# Substitutions at an antibody interface with a DUF3224 protein

The target was a DUF3224 domain-containing protein from Paraglaciecola.

Target sequence: MQNLTGQFQIKDWQETTQSEYEEGKRSLAKVKLEYSGDIVGTSDLQYLLSYQADGSAEFVGFETIQASVNDISGYLILRHLGQFVNGVASSQFEIIQSSIDDNLIGLKGDFTSGENGVAGYTIHLN

Its binding site lay mostly on β-strands, with contributions from adjoining loops. The binder was an antibody variable fragment.

Starting design: VH: EVQLAESGGGLVQPGGSLRLSCAASGFNIRAYHMHWVRQVTGNGLEWVSTITAYWSTSYSDSVKGRFTVSRENAKNALFLQINGLRAGDTAVYYCARADPPRQSGLDLWGRGTLVTVSS VL: DIQMTQSPSSLSASLGDRVTITCRASQTINNELNWYQQKPGKAPKLLIYGASKLEIGVPSRFSGSGSGTDFTLTISSLQPEDFATYYCQQGKEFPVLTFGQGTRLEIK

Residues were numbered sequentially along each chain, without an antibody numbering scheme. The site included target I10 through E20, G24, K25, Y51, A53, F84 and A89, and the loops carrying target N86 and N116. Each mutant was made from the best design so far, the incumbent, and compared with it. All structures and outcomes were computed predictions, with no experiment to check them.

## The heavy-chain loops around target W13, F84 and A53

The first mutant carried heavy-chain Y54L, in CDR-H2. The tyrosine had rested against target W13 and F84 and formed a hydrogen bond with target Y51. Predicted binding was much stronger, and this mutant became the incumbent.

Leucine gave up the hydrogen bond but kept both aromatic neighbours and added target I10 and A89, suggesting a better fit to this hydrophobic patch. Elsewhere, heavy-chain P100 and P101 left target Y51, and the latter met target A53. Light-chain K92 gained a backbone hydrogen bond with target T17, and light-chain E93 bonded to target T16, so the benefit may have extended across the interface.

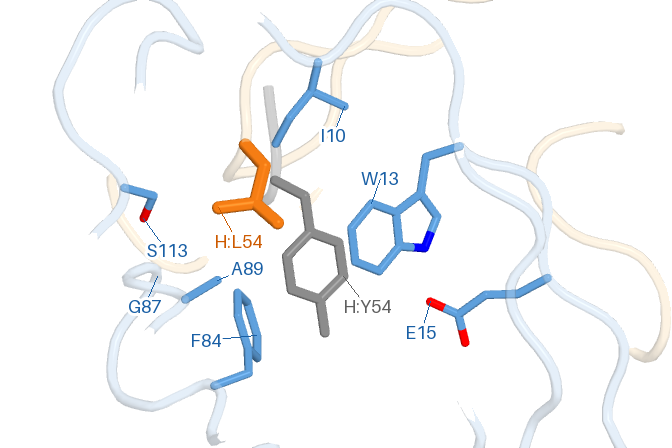
Heavy-chain Y54L near target I10, W13, F84 and A89, with the old side chain gray, the new one orange and target residues blue. The close-ups each come from a single predicted structure, whose polar contacts are dashed; the discussion ignores those that don't recur across predictions.

Heavy-chain L54I exchanged the leucine, which touched target I10, W13, F84 and A89, for its isomer. Computed binding dropped sharply. The complex could not be modelled reliably, leaving no contacts to inspect. Isoleucine branches closer to the backbone, so the patch probably selected for shape as well as hydrophobicity.

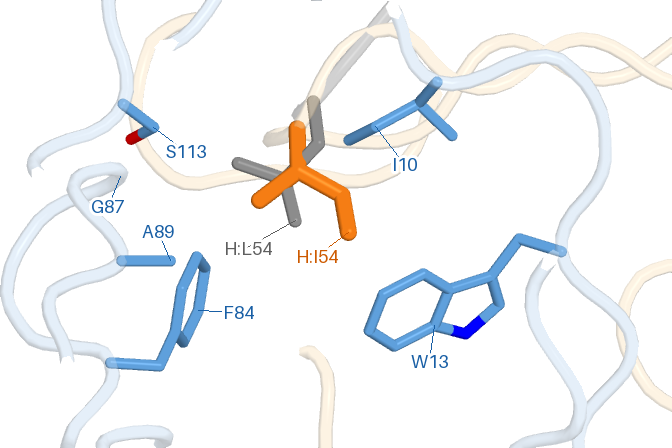
Heavy-chain L54I beside target I10, W13, F84 and A89.

In CDR-H3, heavy-chain P101V replaced a proline lying against target A53. Predicted binding was weaker, and proline stayed. Valine touched both target G24 and A53, but the light chain lost contacts with target Q14 and T16 and its backbone hydrogen bond with target T17. The proline ring may have held the loop in a shape that let both chains settle onto the target.

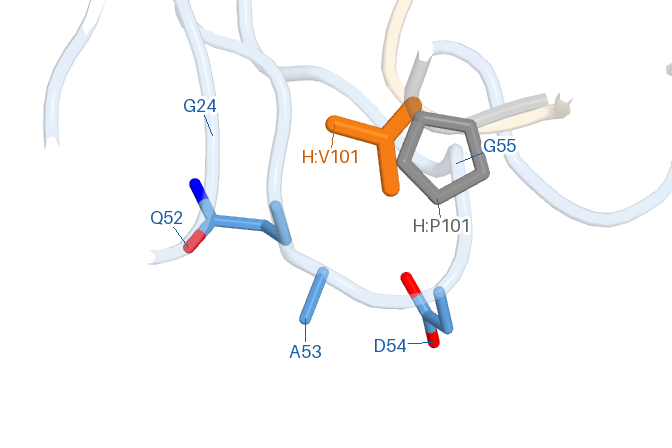
Heavy-chain P101V with target G24, Q52 and A53.

Heavy-chain A31N put an amide in CDR-H1, where alanine had touched target N86. The result was a large fall in computed binding, with no dependable placement of the antibody. Possibly the space beside this target loop admitted a methyl group but could not accommodate a larger polar side chain.

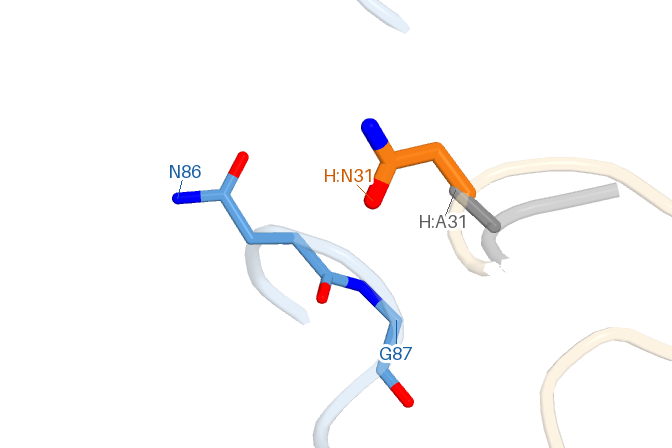
Heavy-chain A31N next to target N86 and G87.

## CDR-L3 along the target strand

Light-chain F94M altered a residue that lay against target E15 and shared a backbone hydrogen bond with it. Predicted binding was far weaker. Methionine preserved that bond but lost the packing. Heavy-chain contacts with target I10 and A53 also disappeared, as did the bond from light-chain E93 to target T16. A flexible side chain probably braced this region less well than a flat ring.

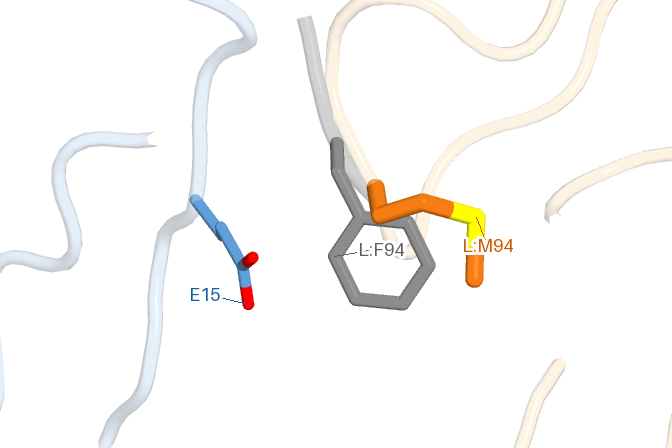
Light-chain F94M beside target E15.

Next door, light-chain E93D shortened a glutamate that both touched and hydrogen-bonded to target T16. Computed binding went down. Aspartate found no lasting partner, and light-chain P95 lost contact with target Q14. Since the charge was unchanged, shorter reach or an altered loop conformation was the likelier cause.

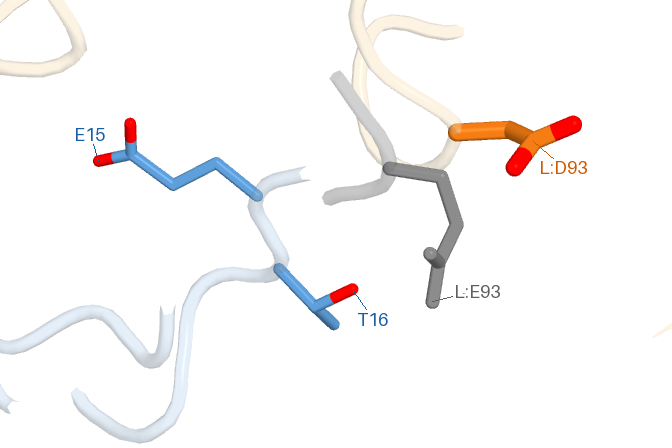
Light-chain E93D with target E15 and T16.

## The hydrophobic patch and its rim

Heavy-chain L54W placed the largest aromatic side chain where leucine met target I10, W13, F84 and A89. Binding was predicted to be much weaker, so leucine remained. Tryptophan touched target W13, Y51 and F84, as the original tyrosine had, and likewise missed I10 and A89. The backbone bond from light-chain K92 to target T17 was also lost. Both aromatics apparently seated the antibody differently from leucine.

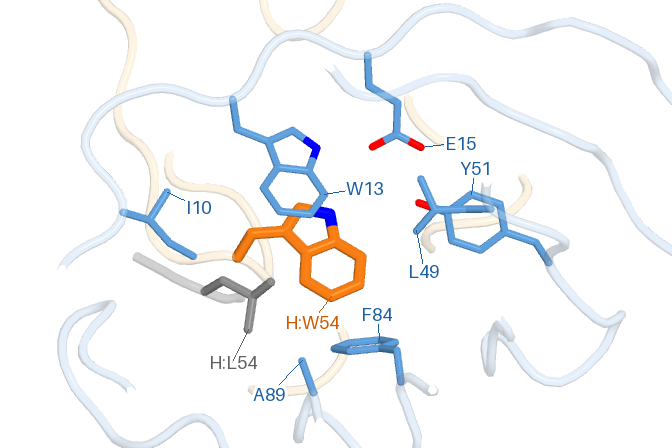
Heavy-chain L54W among target I10, W13, Y51, F84 and A89.

The adjacent alanine, in contact with target F84, was changed by heavy-chain A53P. Computed binding fell steeply. Proline still touched target F84, but light-chain K53 lost its hydrogen bond to the backbone of target E22, and light-chain E93 lost its packing against target T16. The local contact offered no explanation, although proline's restricted backbone may have distorted CDR-H2.

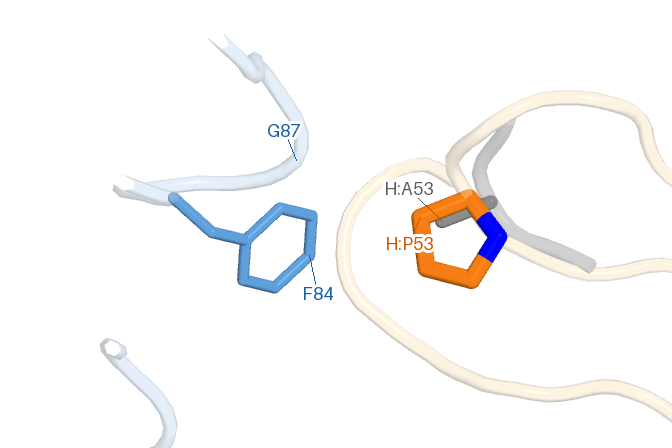
Heavy-chain A53P near target F84 and G87.

Heavy-chain R30L removed a CDR-H1 arginine that only grazed target N86, G87 and V88 in the incumbent. Predicted binding weakened greatly, and no trustworthy complex emerged. Such slight contacts did not account for the loss. The arginine may have mattered through its charge or by supporting the loop.

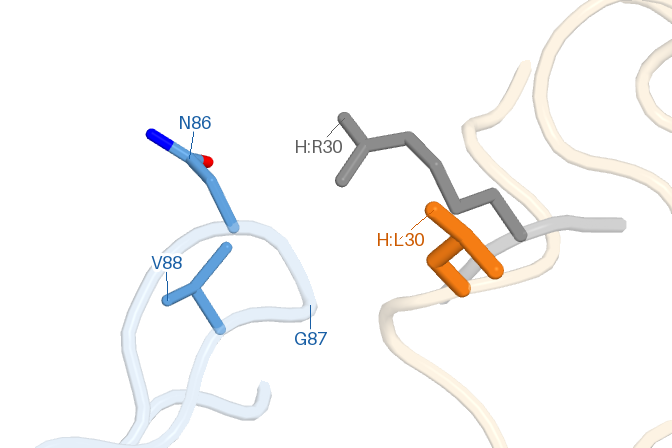
Heavy-chain R30L alongside target N86, G87 and V88.

## CDR-H3 and the flank of CDR-H2

Heavy-chain R102P replaced an arginine whose backbone formed a hydrogen bond with target K25. Computed binding went up, and the substitution joined heavy-chain Y54L in the incumbent.

The new proline nestled against target G24, K25 and A53, while heavy-chain P101 shifted from target A53 to Y51. Close packing and a stiffer loop plausibly outweighed the loss of two hydrogen bonds, the local one and that between light-chain K53 and target E22.

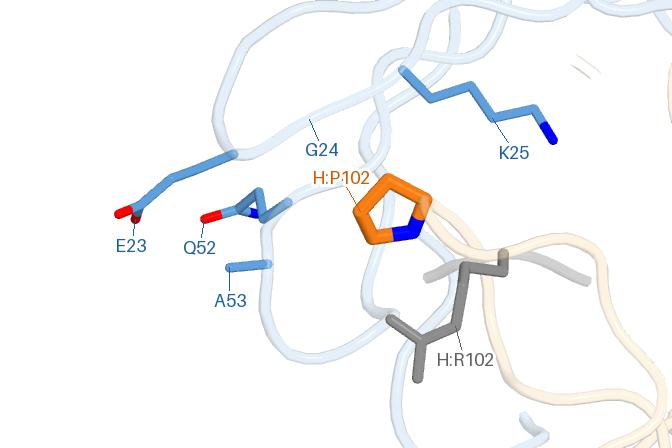
Heavy-chain R102P with target G24, K25 and A53.

Heavy-chain T57F enlarged a CDR-H2 threonine that had only marginal contact with target K11 and D12. This mutant had weaker predicted binding and was set aside. Phenylalanine made no persistent contact with the target, so it probably added hydrophobic surface with nothing to bury it against.

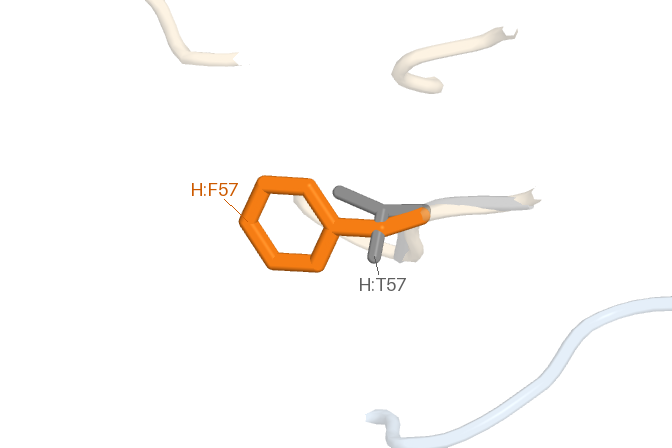
Heavy-chain T57F, with no target residue close enough to be drawn.

## The light-chain loops from target W13 to K25

Light-chain E32I changed a CDR-L1 glutamate in mixed surroundings. It touched and hydrogen-bonded to target T17 and formed a salt bridge with target K25, but also sat near the like charge of target E20. Computed binding went down markedly, and the antibody could not be placed with confidence. Isoleucine could supply neither polar interaction, and these were probably worth more than any relief from repulsion.

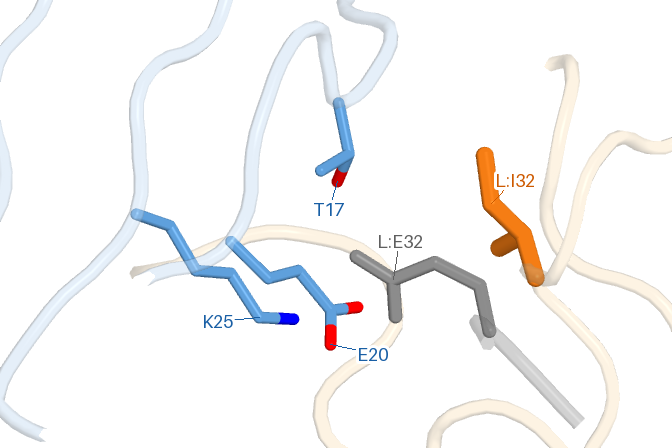
Light-chain E32I near target T17, E20 and K25.

Light-chain F94Y added a hydroxyl to a residue that now lay against target W13 and E15, with its backbone still bonded to the latter. Much weaker predicted binding followed. Tyrosine merely brushed target Q14 and E15, and heavy-chain packing against target D12 and K25 was lost. Together with the methionine mutant, this suggested a preference for a flat, wholly nonpolar ring.

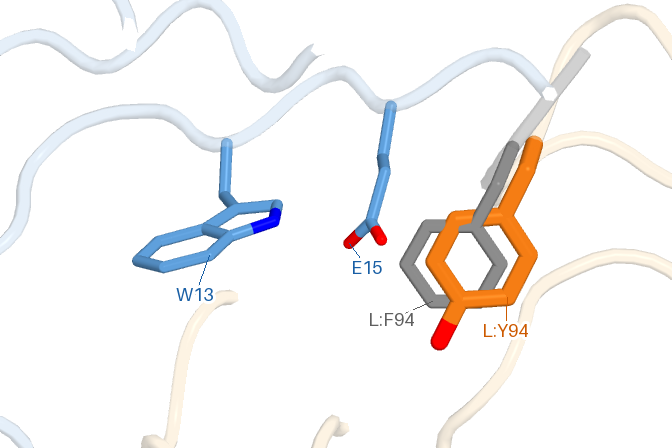
Light-chain F94Y beside target W13 and E15.

In CDR-L1, light-chain N30L replaced an asparagine that scarcely reached target T17 and Q18. Predicted binding was stronger, and the mutant became the incumbent, retaining both heavy-chain substitutions. Leucine packed against target T17 and E20, and the backbone of light-chain N31 gained a hydrogen bond to target E20. Even polar side chains contain nonpolar carbon surface, which leucine probably covered while helping to position its neighbour.

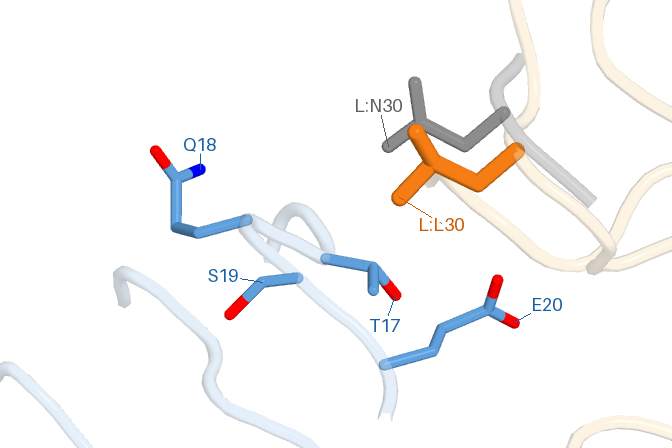
Light-chain N30L along target T17, Q18, S19 and E20.

## The CDR3 loops at target Y51 and Q14 to T16

Heavy-chain P101D introduced a negative charge where proline rested on target Y51. Computed binding declined. Aspartate made only glancing contacts, including one with target K25, and formed no salt bridge. Heavy-chain P102 traded target A53 for Y51, and heavy-chain P100 reached target F84. As with valine at this position, losing the proline's constraint on the loop was a likely cost.

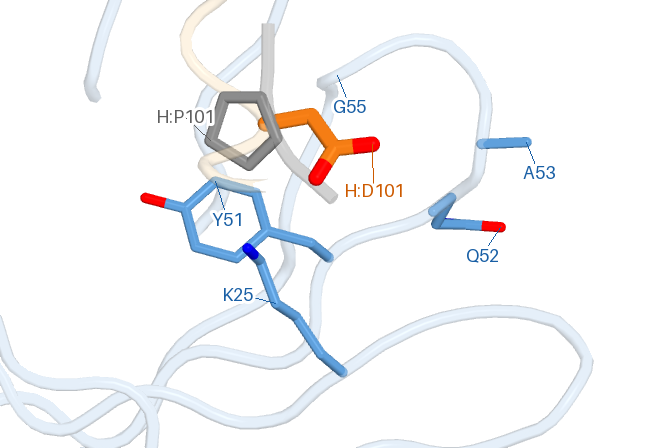
Heavy-chain P101D among target K25, Y51, Q52, A53 and G55.

Light-chain P95Y exchanged the CDR-L3 proline that touched target Q14 for an aromatic residue. Predicted binding was far weaker than the incumbent's. Tyrosine reached both target Q14 and E15, and heavy-chain S56 gained a hydrogen bond to the backbone of target W13. However, heavy-chain L54 and S56 parted from target I10, and light-chain E32 lost its bond to target T17. The new contacts seemed to come at the expense of more valuable ones.

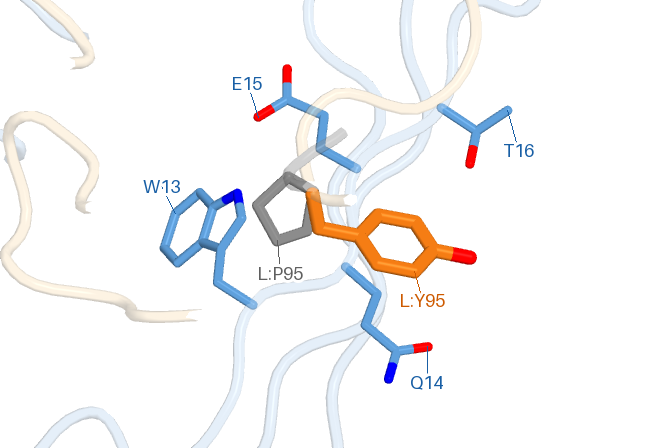
Light-chain P95Y with target W13, Q14, E15 and T16.

Light-chain E93L replaced a glutamate that, in this incumbent, only skimmed target E15 and T16. Computed binding was essentially unchanged, and the glutamate was kept. Leucine settled against target T16 without evident benefit. Negative charge thus appeared dispensable here, and the earlier aspartate may simply have been too short, although it was tried in a different incumbent.

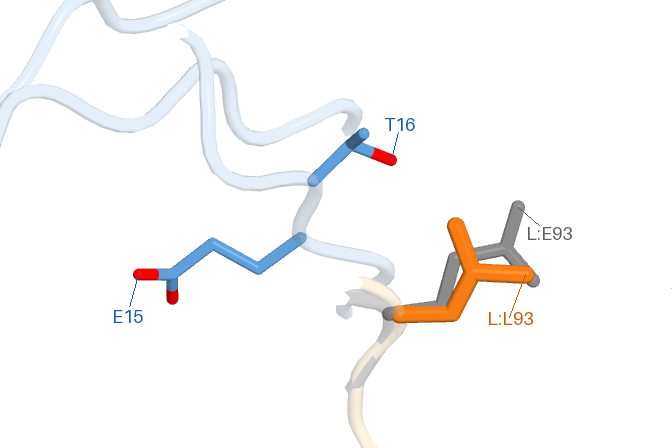
Light-chain E93L next to target E15 and T16.

## The interface as a whole

The best design combined heavy-chain Y54L and R102P with light-chain N30L. Its predicted binding was much stronger than that of the starting design, and its interface was modelled with confidence.

Final design: VH: EVQLAESGGGLVQPGGSLRLSCAASGFNIRAYHMHWVRQVTGNGLEWVSTITALWSTSYSDSVKGRFTVSRENAKNALFLQINGLRAGDTAVYYCARADPPPQSGLDLWGRGTLVTVSS VL: DIQMTQSPSSLSASLGDRVTITCRASQTILNELNWYQQKPGKAPKLLIYGASKLEIGVPSRFSGSGSGTDFTLTISSLQPEDFATYYCQQGKEFPVLTFGQGTRLEIK

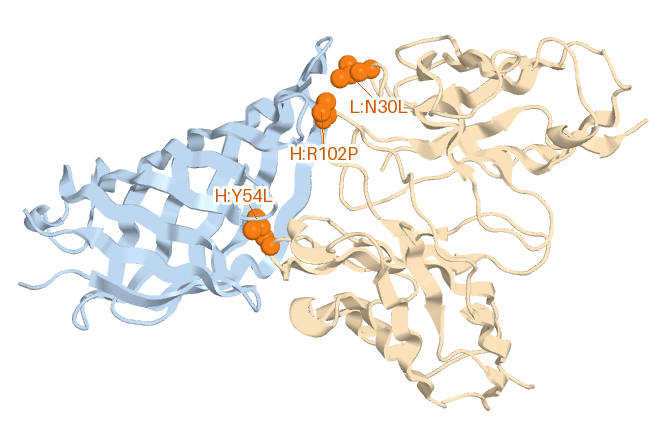
The whole final complex, with the target pale blue, the binder pale orange and the side chains that differ from the start as orange spheres.

On the heavy chain, the predictions favored leucine at position 54, fitted to target I10, W13, F84 and A89, over tyrosine, tryptophan or isoleucine. They also favored prolines at heavy-chain 101 and 102, against target Y51 and the surface formed by target G24, K25 and A53. Around the rim, they supported keeping the small heavy-chain A31 and A53 and the charged heavy-chain R30.

On the light chain, the predictions favored backbone hydrogen bonds from positions 92 and 94 to target T17 and E15, with phenylalanine at light-chain 94 and proline at 95. Light-chain 30 was best served by a nonpolar leucine over target T17 and E20, and light-chain 32 by a glutamate engaging target T17 and K25. Light-chain 93 tolerated leucine, whereas aspartate was disfavored.

The changes to avoid, by these predictions, were removing that salt bridge to target K25, replacing the interface prolines, putting proline at heavy-chain 53, and adding aromatic bulk that either missed the target or displaced existing contacts.